# Fitting a nanobody to a plant EF-hand protein

A lone arginine stands among glutamates on one helix of the target, an EF-hand domain-containing protein from Pentapetalae. Beside it lie a hydrophobic patch and a short loop with exposed backbone. The binder was a 119-residue nanobody (VHH). Every structure and binding effect described here was predicted by computer, and none was measured.

Target sequence: MAEDPQDVADRERIFKRFDANGDGQISSAELGEALKALGSVTAEEVQRMMEEIDTDGDGYISYAEFTEFAKANRGLLRDVAKIF

Starting nanobody: QVQLQESGGGLVQAGGSLRLSCAASGTIVRFLDMGWYRQAPGKQREWVAGISFTGKLNYADFVKGRFTISRDNAKNTVFLQMNSLKPEDTAVYYCNRFIRRRPLPGSPWGKGTQVTVSS

The two are predicted to dock like this:
């Protein structure tokens, strides 16, 4: 089943935006910085979000991990795309 | 500064329904784990229901399908639809941000909304 092209484009754009240093991964610090745009989000909440996305537990979100998370949470990613 | 304002409580007969609202400011509830707690006189505050940032729902065992948590992102508001109410549900109801059913440390509580269920 082919994925919606708009979802693919949004996911790539969001990942690139969050990967501030361009190394192909999103660190906990980069996630925390990006999420400041949403208002008051604590480090504990950022850590909770990391735990949902970072499936191998290495403290970084790869594009593969982000993709699997996004495909499982299309509504969330579409709402994120409206902001970022 | 995050502020939470609960409303929608009242006096209702057993078997009745109420819809509670939790209006938030200073944060966007769509992207947070948001939940409901309740406190009856002489008891500790207890978990009722939660909606995670991924949309997963979780309920305390005593709910047994009678309550439904939801959110309206446009209104930045979380709801608790309460059906088949029992006198045991009489309590002040509060919303808050949470981690694994526990209120987020340091997150302020609102004033709550009183629910009273008469037999």
């Amino acid at each position: 089943m082919a994925e919606d092209p708009q979802d693919v484009a949004d996911r790539e754009r969001i990942f690139k935006r969050f990967d501030a240093n361009g190394d192909g991964q999103i660190s906990s610090a980069e996630l925390g910085e990006a999420l400041k745009a949403l208002g008051s989000v604590t480090a504990e909440e950022v850590q909770r979000m990391m735990e949902e996305i970072d499936t191998d537990g290495d403290g970084y979100i790869s594009y593969a991990e982000f993709t699997e998370f996004a495909k499982a949470n299309r509504g969330l990613l579409r709402d994120v795309a409206k902001i970022f | 500064q995050v502020q939470l304002q609960e409303s929608g409580g009242g006096l209702v007969q057993a078997g009745g329904s109420l819809r509670l609202s939790c209006a938030a400011s200073g944060t966007i509830v769509r992207f947070l784990d948001m939940g409901w707690y309740r406190q009856a006189p002489g008891k500790q505050r207890e978990w009722v229901a939660g909606i995670s940032f991924t949309g997963k729902l979780n309920y305390a065992d005593f709910v047994k399908g009678r309550f439904t948590i939801s959110r309206d992102n446009a209104k930045n508001t979380v709801f608790l639809q309460m059906n088949s109410l029992k006198p045991e549900d009489t309590a002040v109801y509060y919303c808050n941000r949470f981690i694994r059913r526990r209120p987020l440390p340091g997150s302020p509580w609102g004033k709550g909304t009183q629910v009273t269920v008469s037999s």

Numbering runs sequentially along each chain, without an antibody scheme. All mutations were in the nanobody, and each round was built on and compared with the running best, initially the starting design.

## Round 1: D33P, T54S, R100M

D33 in CDR1 formed a salt bridge with the target's arginine, R48, and R100 in CDR3 formed one with target E51. T54 in CDR2 rested against target F69 and N73. With all three mutated, predicted binding was far weaker. The variant had no reliable placement on the target. Losing the charge pairs may have contributed, but no mutation could be singled out.

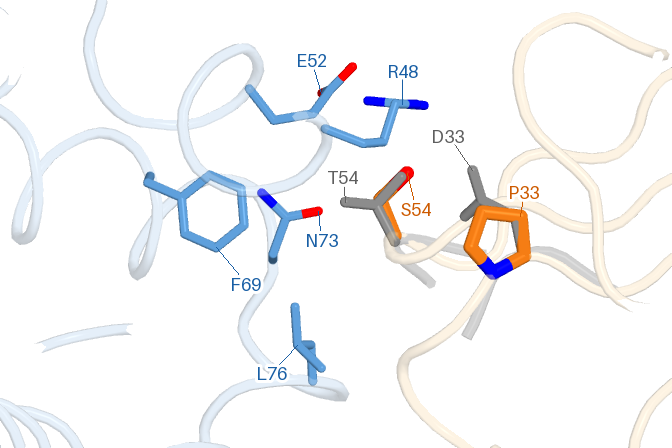
T54S and D33P overlaid on the earlier pose near target R48, E52, F69 and N73, with old side chains gray, new ones orange and target residues blue. In every panel, a dashed line is a polar contact in that particular model; the discussion ignores those that don't recur across predictions.

## Round 2: S52A, F53K, L104I

In CDR2, S52 grazed target R48, while F53 lay against target M49, E52, F69 and L76. L104 in CDR3 contacted target E44 and E45. Predicted binding was sharply reduced, and no convincing complex emerged. A charged lysine in mostly hydrophobic surroundings was a plausible cause, though it was not tested alone.

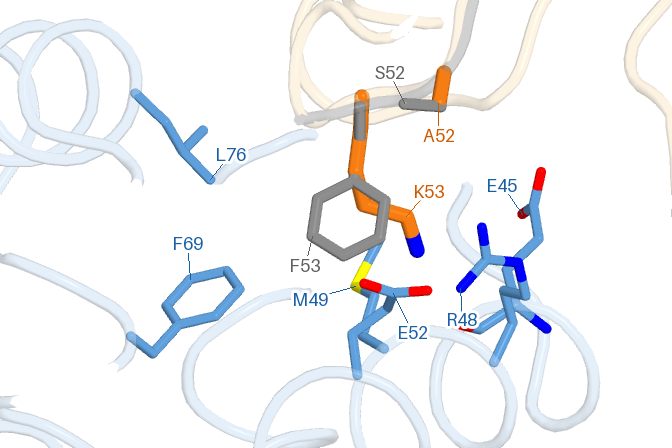
F53K and S52A overlaid on the earlier pose near target R48, M49, F69 and L76.

## Round 3: L32V, L104G

L32 in CDR1 brushed target V41 and E45, and L104 leaned on target E44 and E45. Shortening both made predicted binding much weaker. The model gave no dependable pose. Glycine removes side-chain packing and valine branches close to the backbone, so either could have unsettled its loop.

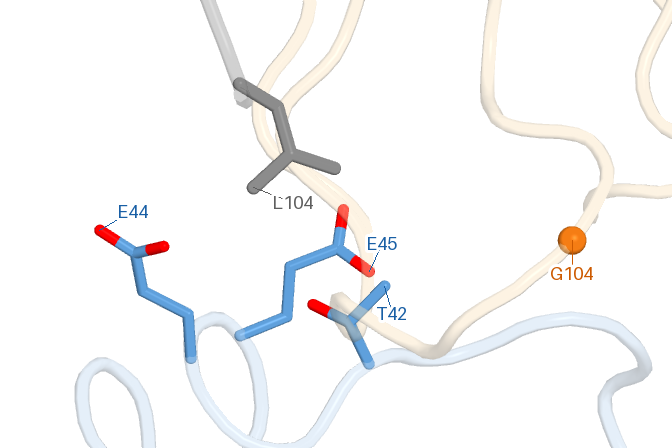
L104G overlaid on the earlier pose beside target T42, E44 and E45.

## Round 4: I99T

I99 in CDR3 nestled against target E44, E45 and R48. Predicted binding was weaker with threonine, which kept only a faint contact with target E44. Charged side chains have nonpolar stems, and the smaller, more polar threonine probably covered these less well.

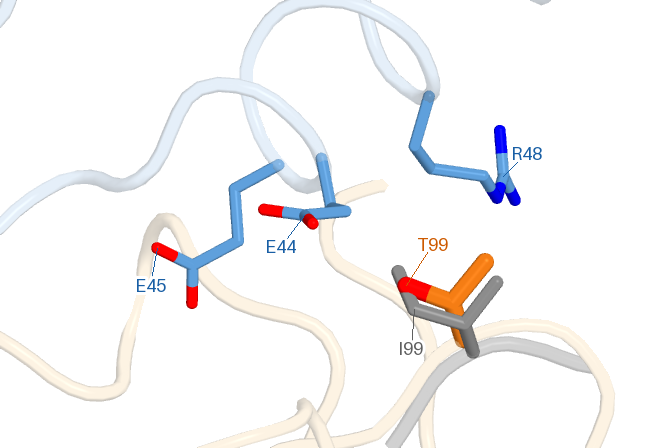
I99T with target E44, E45 and R48.

## Round 5: F31Y

F31 in CDR1 sat among target L38, L76, D79, V80 and I83. Adding a hydroxyl greatly reduced predicted binding and left the pose uncertain. This largely hydrophobic patch may have offered the hydroxyl neither room nor a well-placed hydrogen-bond partner.

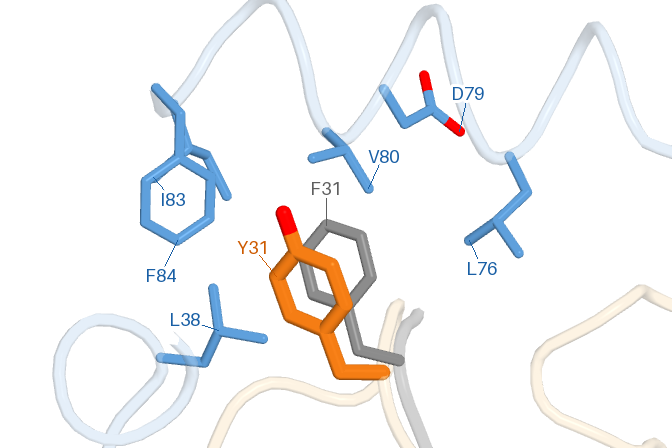
F31Y overlaid on the earlier pose among target L38, L76, D79, V80 and I83.

## Round 6: L32A

This mutation trimmed L32, with its light contacts to target V41 and E45. Predicted binding was essentially unchanged, and the running best stayed. Alanine still grazed target E45, while nanobody T27 lost its hydrogen bond to the backbone of target S40. Neither that bond nor leucine's bulk appeared essential.

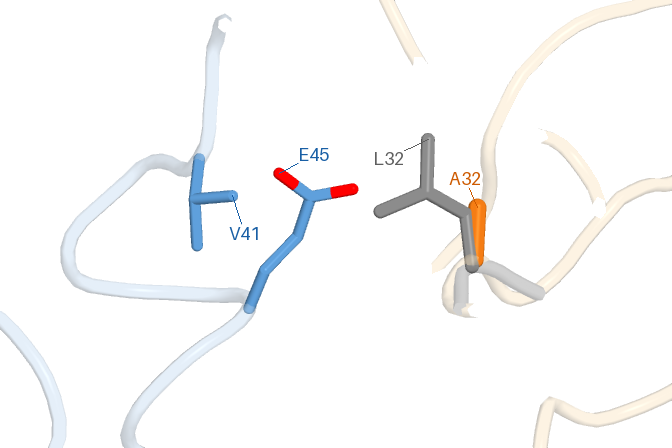
L32A beside target V41 and E45.

## Round 7: L32S

Serine replaced the same leucine at the edge of target V41 and E45. The result was far weaker predicted binding. S32 brushed target E45, but the pose shifted, and nanobody G26 and T27 both lost their hydrogen bonds to target S40. Since alanine was tolerated, polarity was a likelier cause than small size, perhaps through a change in CDR1 shape.

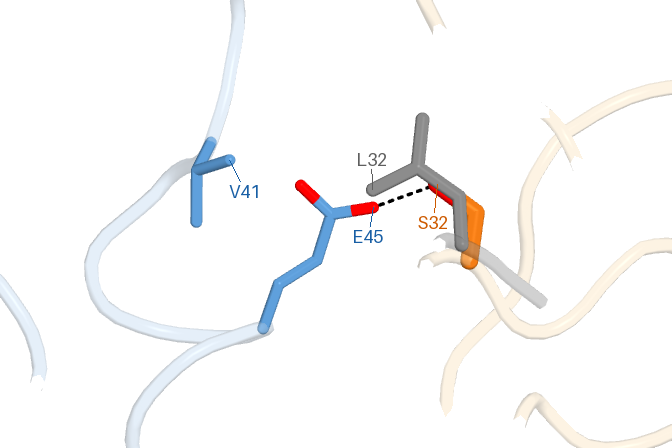
L32S beside target V41 and E45.

## Round 8: R30K

R30 in CDR1 lay against target L76 and D79 and formed a salt bridge with the latter. Despite the conserved charge, predicted binding was reduced. Lysine kept its packing and salt bridge with target D79 but lost L76, and the hydrogen bonds from nanobody G26 and T27 to target S40 disappeared. Packing and loop position may have mattered more than charge.

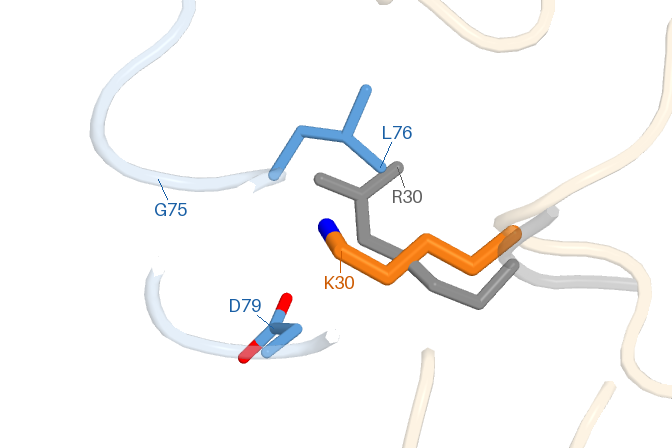
R30K near target G75, L76 and D79.

## Round 9: R30M, F53R

These mutations replaced R30, the partner of target L76 and D79, and F53, which covered target M49, E52, F69 and L76. Predicted binding became much weaker, with no trustworthy pose. As in round 2, a positive charge had replaced the ring at position 53. That suggested a poor fit there, although both variants carried other changes.

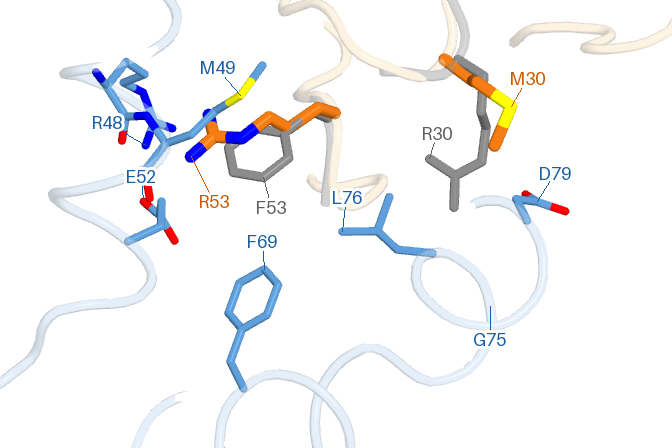
F53R and R30M overlaid on the earlier pose near target M49, F69, L76 and D79.

## Round 10: I28L, R97K, R100Y

I28 in CDR1 contacted target L38. R97 in CDR3 hydrogen-bonded to the backbone of target S40 and both packed and paired with target E45, while R100 paired with target E51. Together the mutations strongly reduced predicted binding.

L28 only skimmed target L38 and I83. K97 held target E45 but lost the backbone bond, and Y100 traded its salt bridge for a hydrogen bond to target E51 and packing on R48. Nanobody T27 also lost its bond to target S40, and I99 left target E45 and R48. Arginine may bridge helix and loop better than lysine, but the losses were too widespread to assign.

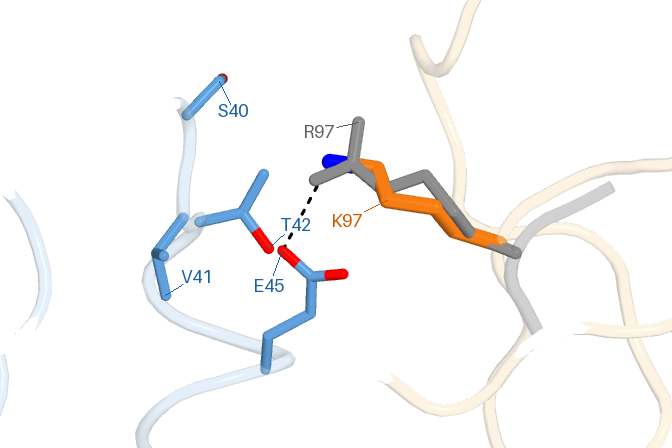
R97K near target S40, V41, T42 and E45.

## Round 11: T27F, R30I, I99L

T27 in CDR1 hydrogen-bonded to the backbone of target S40, R30 contacted target L76 and paired with D79, and I99 lay on target E44, E45 and R48. Predicted binding improved, and this variant became the running best.

F27 rested on target S40, I30 on target L76, D79 and V80, and L99 on target E44 and R48. Nanobody F31 gave up target L76 and D79 and reached L35. Nanobody L32 settled against target E45, and F53 gained target R48. Broader hydrophobic packing plausibly outweighed the lost polar bonds, though the credit belonged to the set.

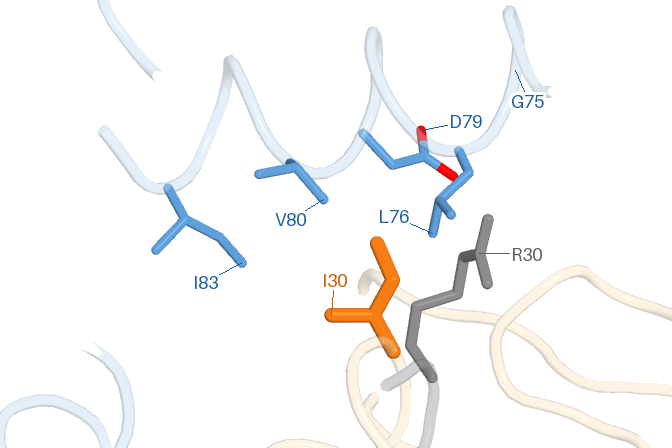
R30I near target L76, D79, V80 and I83.

## Round 12: L32Y

L32 now packed against target E45. With tyrosine in its place, predicted binding was far weaker. Y32 kept that contact and added hydrogen bonds to the backbone of target S40 and V41. However, nanobody G26 and F27 lost their hold on target S40, and F31 lost target V80. The large polar ring apparently made its bonds at its neighbours' expense.

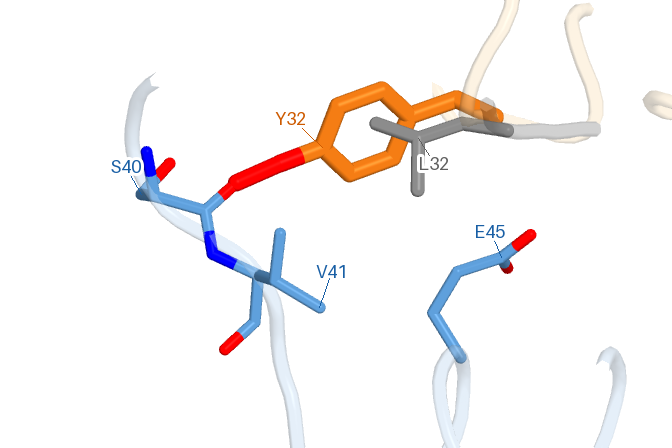
L32Y beside target S40, V41 and E45.

## Round 13: G26A

G26 in CDR1 made a backbone-to-backbone hydrogen bond with target S40. Alanine gave weaker predicted binding. The bond survived, but nanobody R97 no longer packed against target S40. The contacts explained little, though glycine may allow a backbone shape that alanine strains.

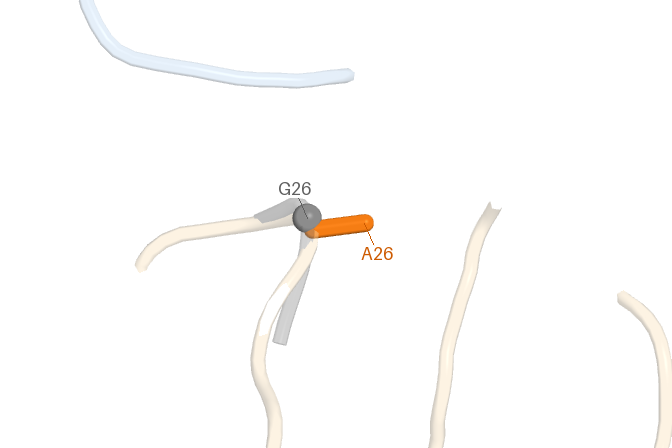
G26A, with no target residue close enough to be drawn.

## Round 14: I28M, P103A

I28 touched target L38, whereas P103 in CDR3 had no steady target contact. Predicted binding was stronger, and both mutations entered the running best. M28 spanned target L38 and I83, nanobody I30 also gained target I83, and A103 made no lasting contact. Methionine's longer, flexible chain may have filled the patch better, although an indirect effect of removing proline remained possible.

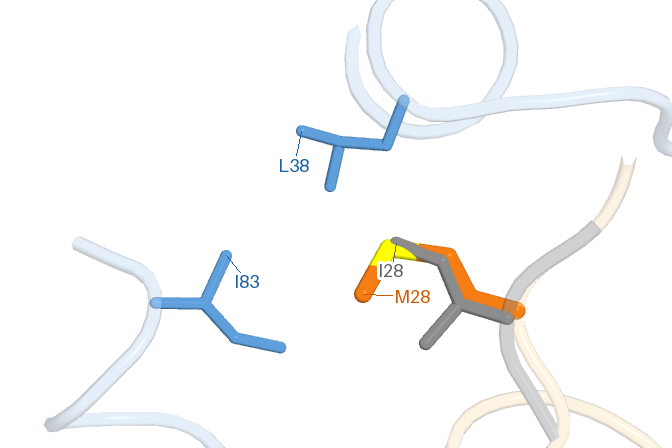
I28M with target L38 and I83.

## Round 15: G26A, I30F, L32M

G26 bonded to the backbone of target S40, I30 covered target L76, D79, V80 and I83, and L32 met target E45. This combination left predicted binding much reduced.

A26 only grazed target G39, F30 lost target V80, and M32 brushed target S40, V41 and E45. Nanobody F27 and R97 lost packing on target S40, and F31 lost target I83. Crowding in CDR1 was a possible cause, and G26A had already been unfavorable alone.

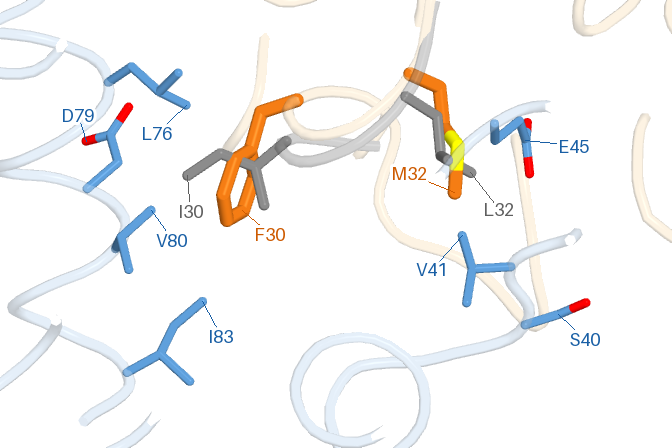
I30F and L32M near target S40, V41, E45, L76, D79, V80 and I83.

## Round 16: R101G

R101 in CDR3 had no steady contact with the target. Changing it to glycine improved predicted binding, and the mutation was kept. G101 had no steady contact either, so direct interactions did not explain the gain. Added loop flexibility or one less positive charge may have helped.

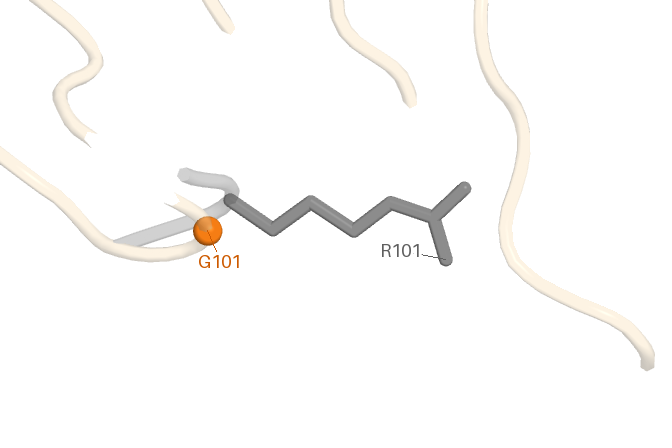
R101G, with no target residue close enough to be drawn.

## What the target wants from a binder

The best design overall came from round 16 and carried T27F, I28M, R30I, I99L, R101G and P103A. Its modelled interface was confident, and its predicted binding was far stronger than the starting design's.

Final nanobody: QVQLQESGGGLVQAGGSLRLSCAASGFMVIFLDMGWYRQAPGKQREWVAGISFTGKLNYADFVKGRFTISRDNAKNTVFLQMNSLKPEDTAVYYCNRFLRGRALPGSPWGKGTQVTVSS

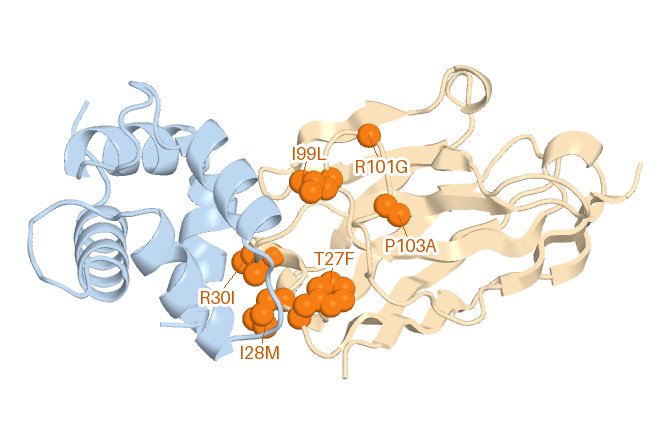
The final complex, with the target pale blue, the nanobody pale orange and side chains that differ from the start as orange spheres.

The predictions favored hydrophobic coverage of target L35, L38, M49, F69, L76, V80 and I83. The nanobody supplied it with flexible M28, branched I30 and aromatic F31 and F53. At the target's S40 loop, the favored arrangement was glycine at nanobody position 26 for the backbone bond, with F27 and R97 alongside.

Around this core, the best design kept complementary charges: nanobody D33 with target R48, K56 with target E52, R97 with target E45 and R100 with target E51. None of these pairs was tested alone, and the salt bridge from position 30 to target D79 was dispensable in combination with other mutations. Nanobody position 99 favored isoleucine or leucine against the stems of target E44 and R48, and position 32 accepted leucine or alanine.

The predictions argued against hydroxyl-bearing replacements at nanobody positions 31, 32 and 99, lysine at 30, alanine at 26 and, less certainly, a positive charge at 53. They did not favor adding a hydrogen bond when it disturbed the surrounding packing.